Researcher: The target is a LytTR family transcriptional regulator from Bacteroidales. Its site spans strands, loops and a neighbouring helix, and we start from a 74-residue minibinder.

Target: MNRNALKSPADVPVCRHTCDGIYIRHKDYFRKYLYSDLLWVKASGCYCDLYFRDKSRLTVAFPLAVVISRLPGDLFVRLHHSYVVSLYDIETFFGNTVRIAHQDFPIGPSYRAGFLARLNILSGGRPFFPDGSDDLATN

Starting binder: NFSSEYYDELMKDREIYEAFVEGFGNIEDEEEIERALEEFKKVLRREGMSEEEVERIIRAARRQFRELLRRLNQ

Modeller: All structures and outcomes here are computed predictions, untested by experiment. Every swap is in the binder, made on the best design so far, the baseline.

Researcher: Take histidine in place of Phe20, tyrosine in place of Gln64 and arginine in place of Leu68. Is predicted binding stronger or weaker?

Modeller: Much weaker, with no reliable pose. Phe20 rests on target Cys46 and Pro63, Gln64 hydrogen-bonds to Cys46's backbone, and Leu68 lies against target Tyr47 and Ala61. Added polarity may suit these surfaces poorly, but no swap is isolated.

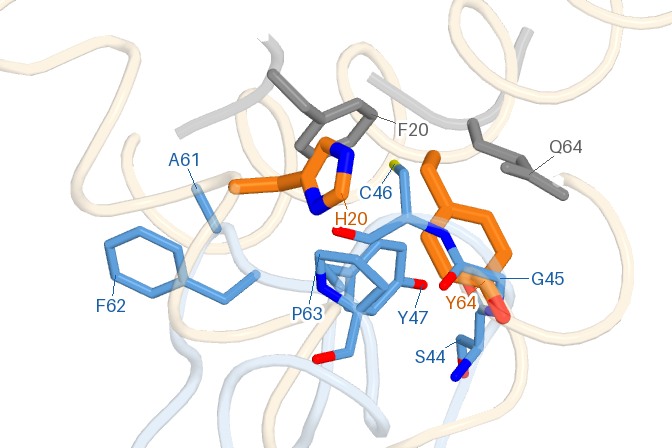
Histidine in place of Phe20 and tyrosine in place of Gln64 near target Cys46 and Pro63, overlaid on the baseline pose, with old side chains gray, new ones orange and target residues blue. Dashes in these pictures mark polar contacts in a single prediction; the text goes by what most predictions agree on, which may be fewer bonds.

Researcher: Would you classify tyrosine in place of Phe40 as affinity-enhancing, affinity-reducing or neutral?

Modeller: Strongly affinity-reducing in the model, leaving the pose uncertain. Phe40, in the third helix, has no steady target contact, so contacts cannot explain this. The hydroxyl might disturb the binder's own packing.

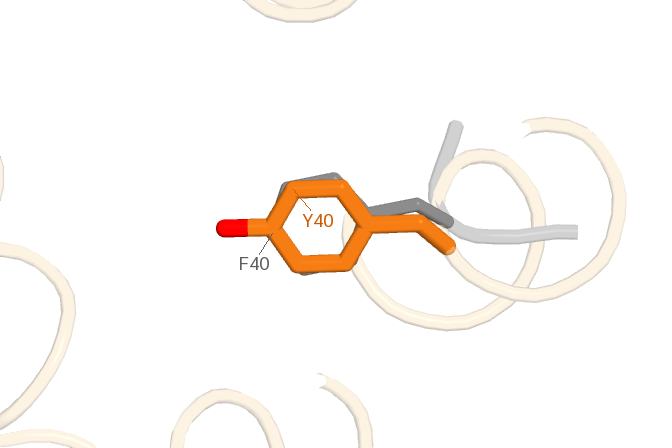
Tyrosine in place of Phe40, with no target residue nearby.

Researcher: With isoleucine in place of Phe24, binding stays about equal. True or false?

Modeller: False; it is predicted to bind worse, without a dependable pose. This loop residue only grazes target Ala61, so the ring may matter for shaping the loop.

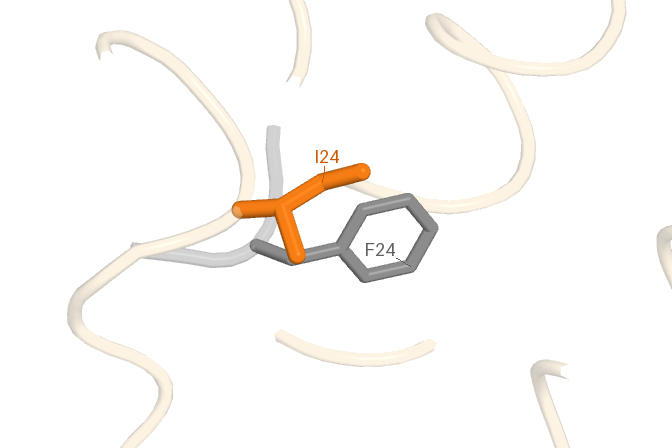
Isoleucine in place of Phe24, with no target residue close enough to draw.

Researcher: Is valine in place of Leu68 likely to strengthen binding?

Modeller: No, it is predicted to be neutral, so the baseline stays. Valine, in the fourth helix, still meets target Tyr47 and trades Ala61 for Thr59, while binder Gln64 also reaches Tyr47. A smaller hydrophobic side chain apparently suffices.

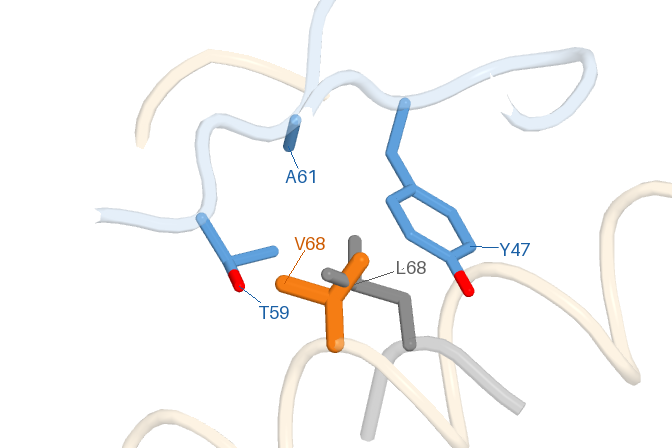
Valine in place of Leu68, beside target Tyr47, Thr59 and Ala61.

Researcher: Do isoleucine in place of Glu5, phenylalanine in place of Tyr17 and glutamine in place of Arg71 gain affinity?

Modeller: No, predicted affinity falls sharply, and no clear pose emerges. Glu5 leans on target His81, Tyr17 hydrogen-bonds to target Ser69, and Arg71 forms a salt bridge with target Asp49. Losing the hydroxyl or either charge could contribute.

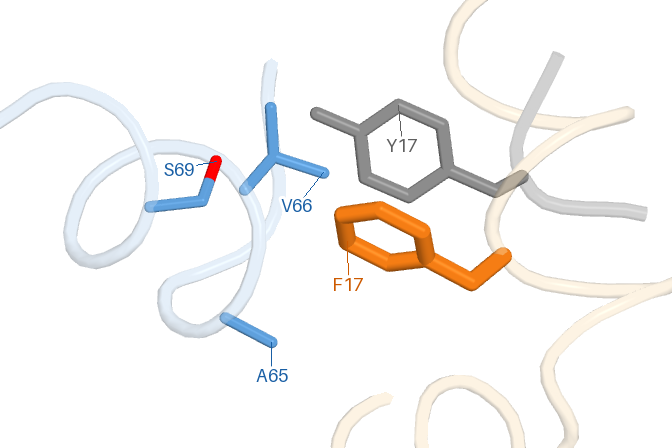
Phenylalanine in place of Tyr17, near target Val66 and Ser69.

Researcher: Would arginine in place of Met11, asparagine in place of Phe24 and phenylalanine in place of Leu68 disrupt binding?

Modeller: Yes, severely in the prediction, with no trustworthy pose. Met11 covers target Pro63, Ala65 and Val66, a nonpolar patch unlikely to welcome charge. Losing the loop's ring or crowding target Tyr47 might also hurt.

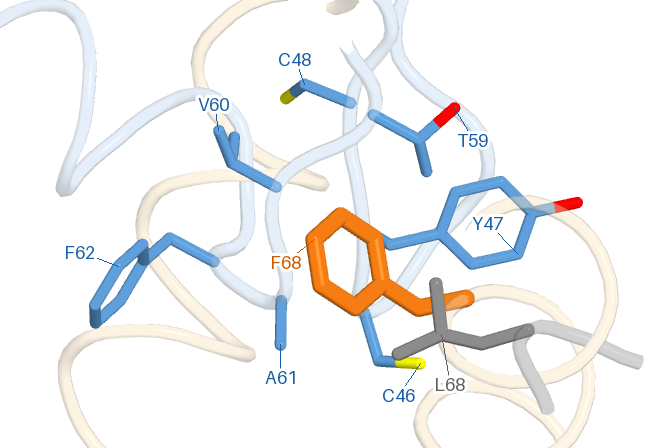
Phenylalanine in place of Leu68, overlaid on the baseline pose near target Tyr47 and Ala61.

Researcher: Does histidine in place of Tyr7 make a stronger or weaker binder?

Modeller: A far weaker one, as modelled, and its placement is uncertain. Tyr7, in the first helix, lies across target Gly45, Cys46 and Pro63. A smaller, more polar ring probably covers them poorly.

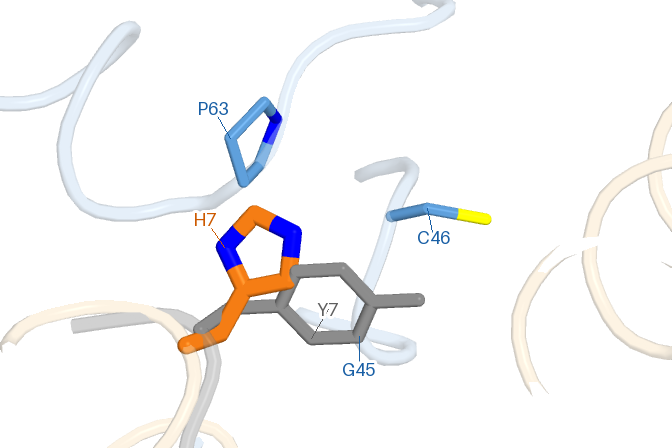
Histidine in place of Tyr7, beside target Gly45, Cys46 and Pro63.

Researcher: How would you classify serine in place of Tyr7, serine in place of Glu28 and phenylalanine in place of Leu72?

Modeller: As heavily affinity-reducing in the prediction, without a settled pose. Glu28 and Leu72 only brush target Lys27 and Thr59, respectively. That makes the missing tyrosine ring a suspect, though unproven.

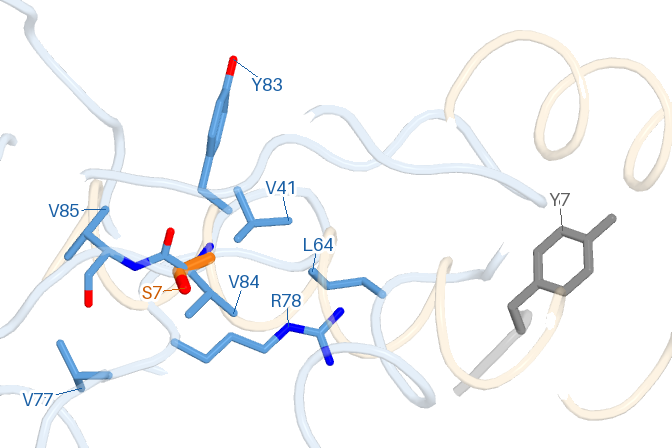
Serine in place of Tyr7, overlaid on the baseline pose with target Leu64, Arg78 and Tyr83.

Researcher: Suppose asparagine in place of Ser4, asparagine in place of Asp8 and leucine in place of Phe65 leave binding about equal. True?

Modeller: False; computed binding is far worse, and the pose unreliable. Ser4 hydrogen-bonds to target His81's backbone, Asp8 pairs with target Arg78, and Phe65 touches target Cys46. Neutral asparagine cannot keep that salt bridge, but the effects are inseparable here.

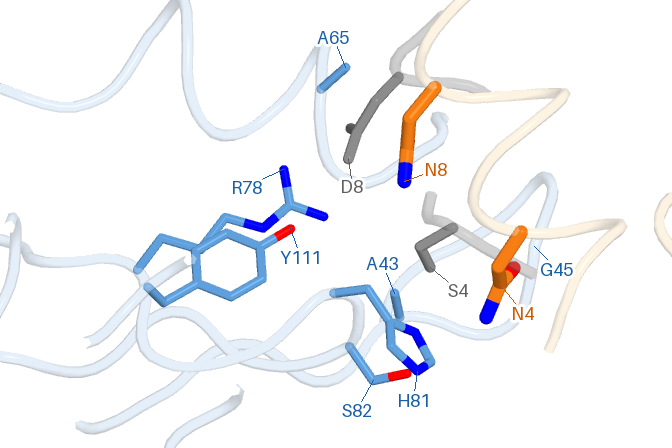
Asparagine in place of both Ser4 and Asp8, overlaid on the baseline pose near target Arg78 and His81.

Researcher: Are leucine in place of Tyr7, asparagine in place of Gln64 and tryptophan in place of Glu67 likely to strengthen binding?

Modeller: No, they are predicted to weaken it, leaving no convincing pose. Leucine lacks tyrosine's flat face, and the shorter asparagine may miss target Cys46's backbone. Glu67 hardly reaches target Tyr47, so tryptophan's part is unclear.

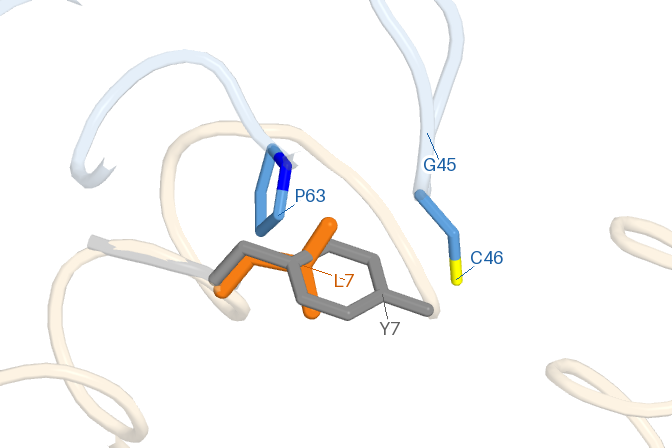
Leucine in place of Tyr7, near target Gly45, Cys46 and Pro63.

Researcher: Is there an affinity gain from aspartate in place of Tyr17, glutamate in place of Phe20 and valine in place of Ile33?

Modeller: No, a large loss is predicted, with no secure pose. The second helix's rings cover target Val66, Cys46 and Pro63, where carboxylates would probably be costly to bury. Ile33 has no lasting target contact.

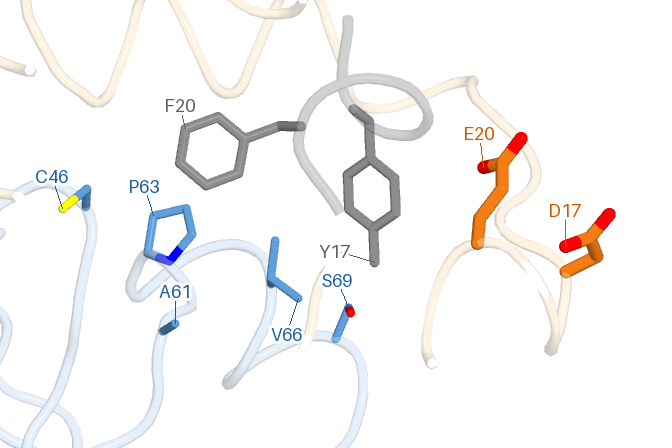
Aspartate in place of Tyr17 and glutamate in place of Phe20, overlaid on the baseline pose near target Pro63 and Val66.

Researcher: Would alanine in place of Val21 disrupt binding?

Modeller: Yes, modelled binding weakens. Valine sits against target Val66, whereas alanine merely skims target Phe62, probably too short to maintain that packing.

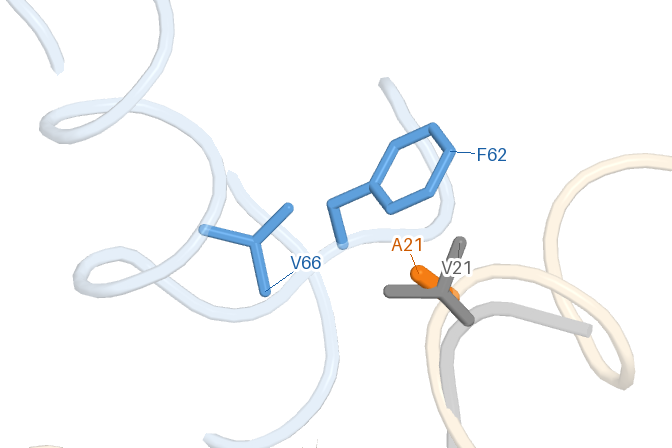
Alanine in place of Val21, near target Phe62 and Val66.

Researcher: Stronger or weaker with arginine in place of Ser4, phenylalanine in place of Tyr7 and leucine in place of Phe65?

Modeller: Much weaker by prediction, with the pose unresolved. Arginine may be too bulky beside target His81, while the other swaps alter packing around target Cys46. We cannot tell whether Tyr7's hydroxyl matters.

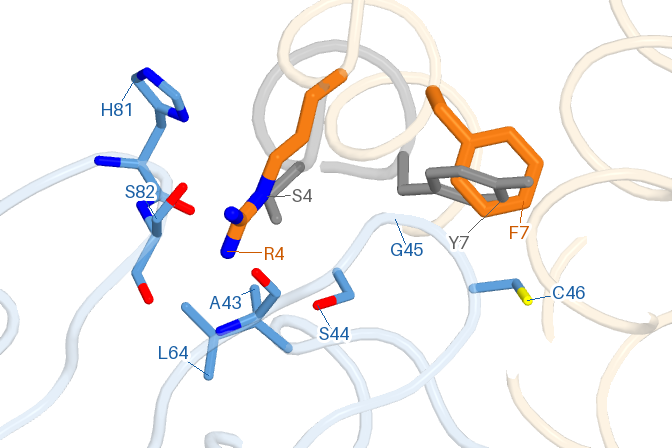
Arginine in place of Ser4 and phenylalanine in place of Tyr7, overlaid on the baseline pose near target Cys46 and His81.

Researcher: How do you classify alanine in place of Glu18, valine in place of Asn26 and methionine in place of Ala61?

Modeller: Strongly affinity-enhancing in the model, and all are carried into a new baseline. Asn26 only grazed target Arg25; valine makes a backbone-to-backbone hydrogen bond with it and nestles against target His26 and Leu58. Met61 newly reaches target Cys46, while position 18 still has no steady contact.

Elsewhere, binder Tyr17, Phe20 and Phe24 gain packing on target Ser69, Phe62 and Ala61, respectively, while binder Val21, Leu68 and Arg71 lose some. Added hydrophobic contact and an anchored loop plausibly help, though no swap earns individual credit.

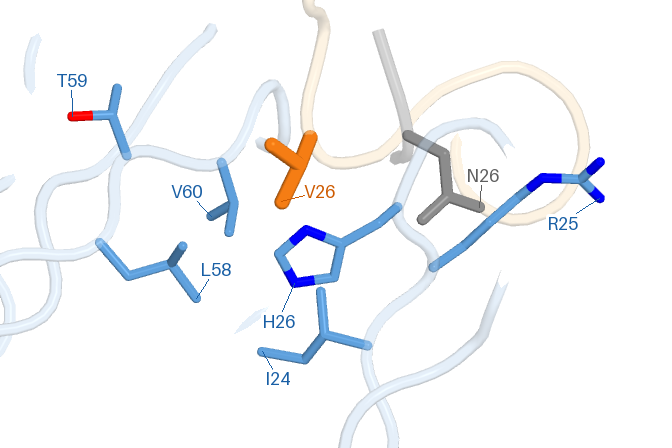
Valine in place of Asn26 near target Arg25, His26 and Leu58, with the old binder overlaid on the new pose.

Researcher: Glutamine in place of Phe65 binds about as well as this baseline. True or false?

Modeller: False; predicted binding is far worse, with no firm pose. Phe65 now contacts target Cys46 and Ala61, and a polar amide probably replaces that hydrophobic cover badly.

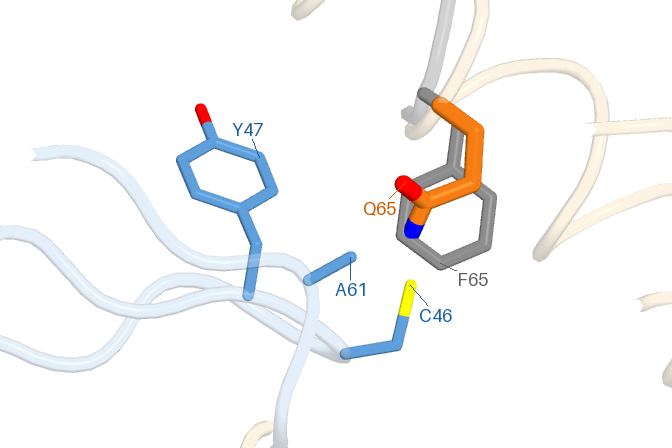
Glutamine in place of Phe65, near target Cys46, Tyr47 and Ala61.

Researcher: Is asparagine in place of Ser4, by itself, likely to strengthen binding?

Modeller: Yes, it is predicted to, and this becomes the baseline. Serine now makes only glancing contacts. Asparagine fits against target Ala43 and His81 and hydrogen-bonds to target Ser82 and Gly45's backbone, apparently helped by its longer reach. Binder Gln64 also gains a hydrogen bond to target Ser44's backbone. This swap's earlier poor showing may reflect its companions or the older baseline.

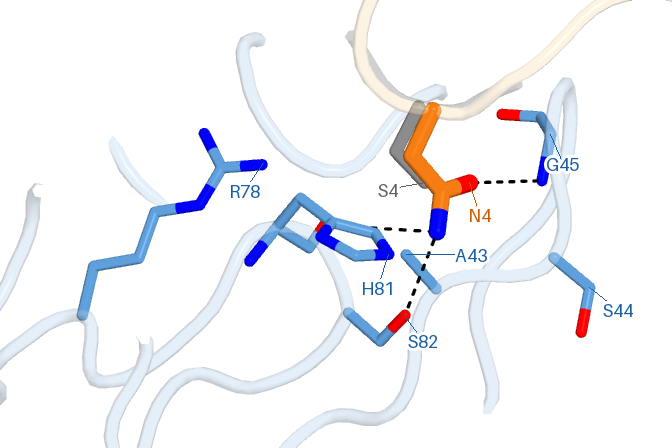
Asparagine in place of Ser4, among target Ala43, Gly45, His81 and Ser82.

Researcher: Do phenylalanine in place of Tyr17, alanine in place of Phe20 and proline in place of Arg71 improve affinity?

Modeller: No, computed affinity drops steeply, and the pose is doubtful. They remove the hydroxyl bonding to target Ser69, the ring on target Phe62 and Pro63, and the charge pairing with target Asp49. Proline may also distort the helix.

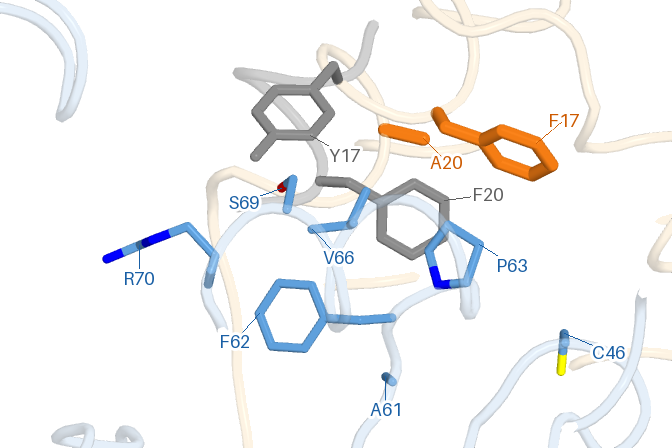
Phenylalanine in place of Tyr17 and alanine in place of Phe20, near target Phe62, Pro63 and Ser69.

Researcher: Would leucine in place of Phe24 disrupt binding?

Modeller: Yes, greatly, according to the model. Phenylalanine presses on target Ala61 and Phe62; leucine scarcely meets target Arg25 and Ala61. Binder Met11, Phe20 and Gln64 also lose contacts, suggesting the ring helps seat the wider interface.

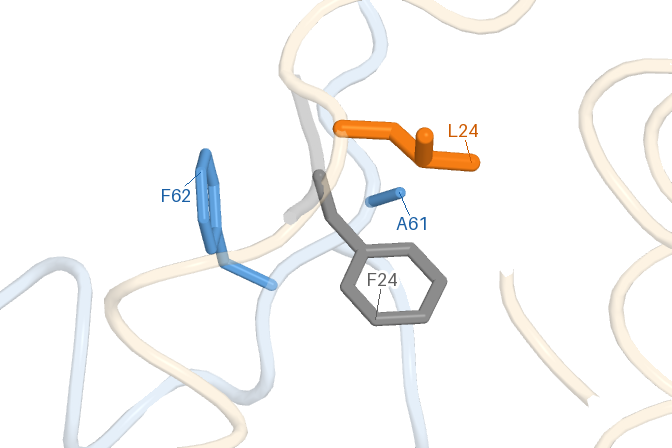
Leucine in place of Phe24, near target Ala61 and Phe62.

Researcher: Which design is best overall?

Modeller: The one carrying Asn4, Ala18, Val26 and Met61, predicted to bind far better than the start, with a confidently modelled interface.

Final binder: NFSNEYYDELMKDREIYAAFVEGFGVIEDEEEIERALEEFKKVLRREGMSEEEVERIIRAMRRQFRELLRRLNQ

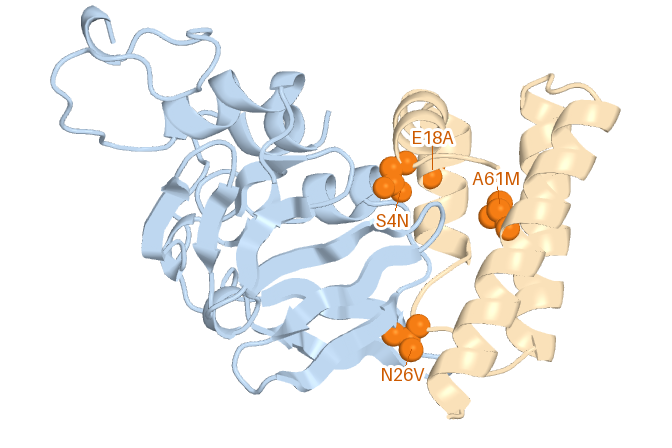
The final complex, with target pale blue, binder pale orange and changed side chains as orange spheres.

Researcher: What does this target want from a binder?

Modeller: The predictions favor hydrophobic cover over target Cys46 and Ala61 through Val66, supplied by binder Tyr7, Met11, Phe20, Phe24, Met61 and Phe65. Single swaps particularly support the rings at 7, 24 and 65. Binder Val26 holds the loop against a target strand, and position 68 tolerated valine on the starting design.

Around that patch, they favor a hydrogen-bonding amide at binder position 4. Binder Tyr17 and Gln64 add hydrogen bonds, while Asp8 and Arg71 pair with target Arg78 and Asp49, though none was changed alone. They argue against putting polar or charged groups on the nonpolar patch, replacing Phe24 with an aliphatic residue, trimming Val21, or assuming that Phe40 is free to change because it lies outside the interface.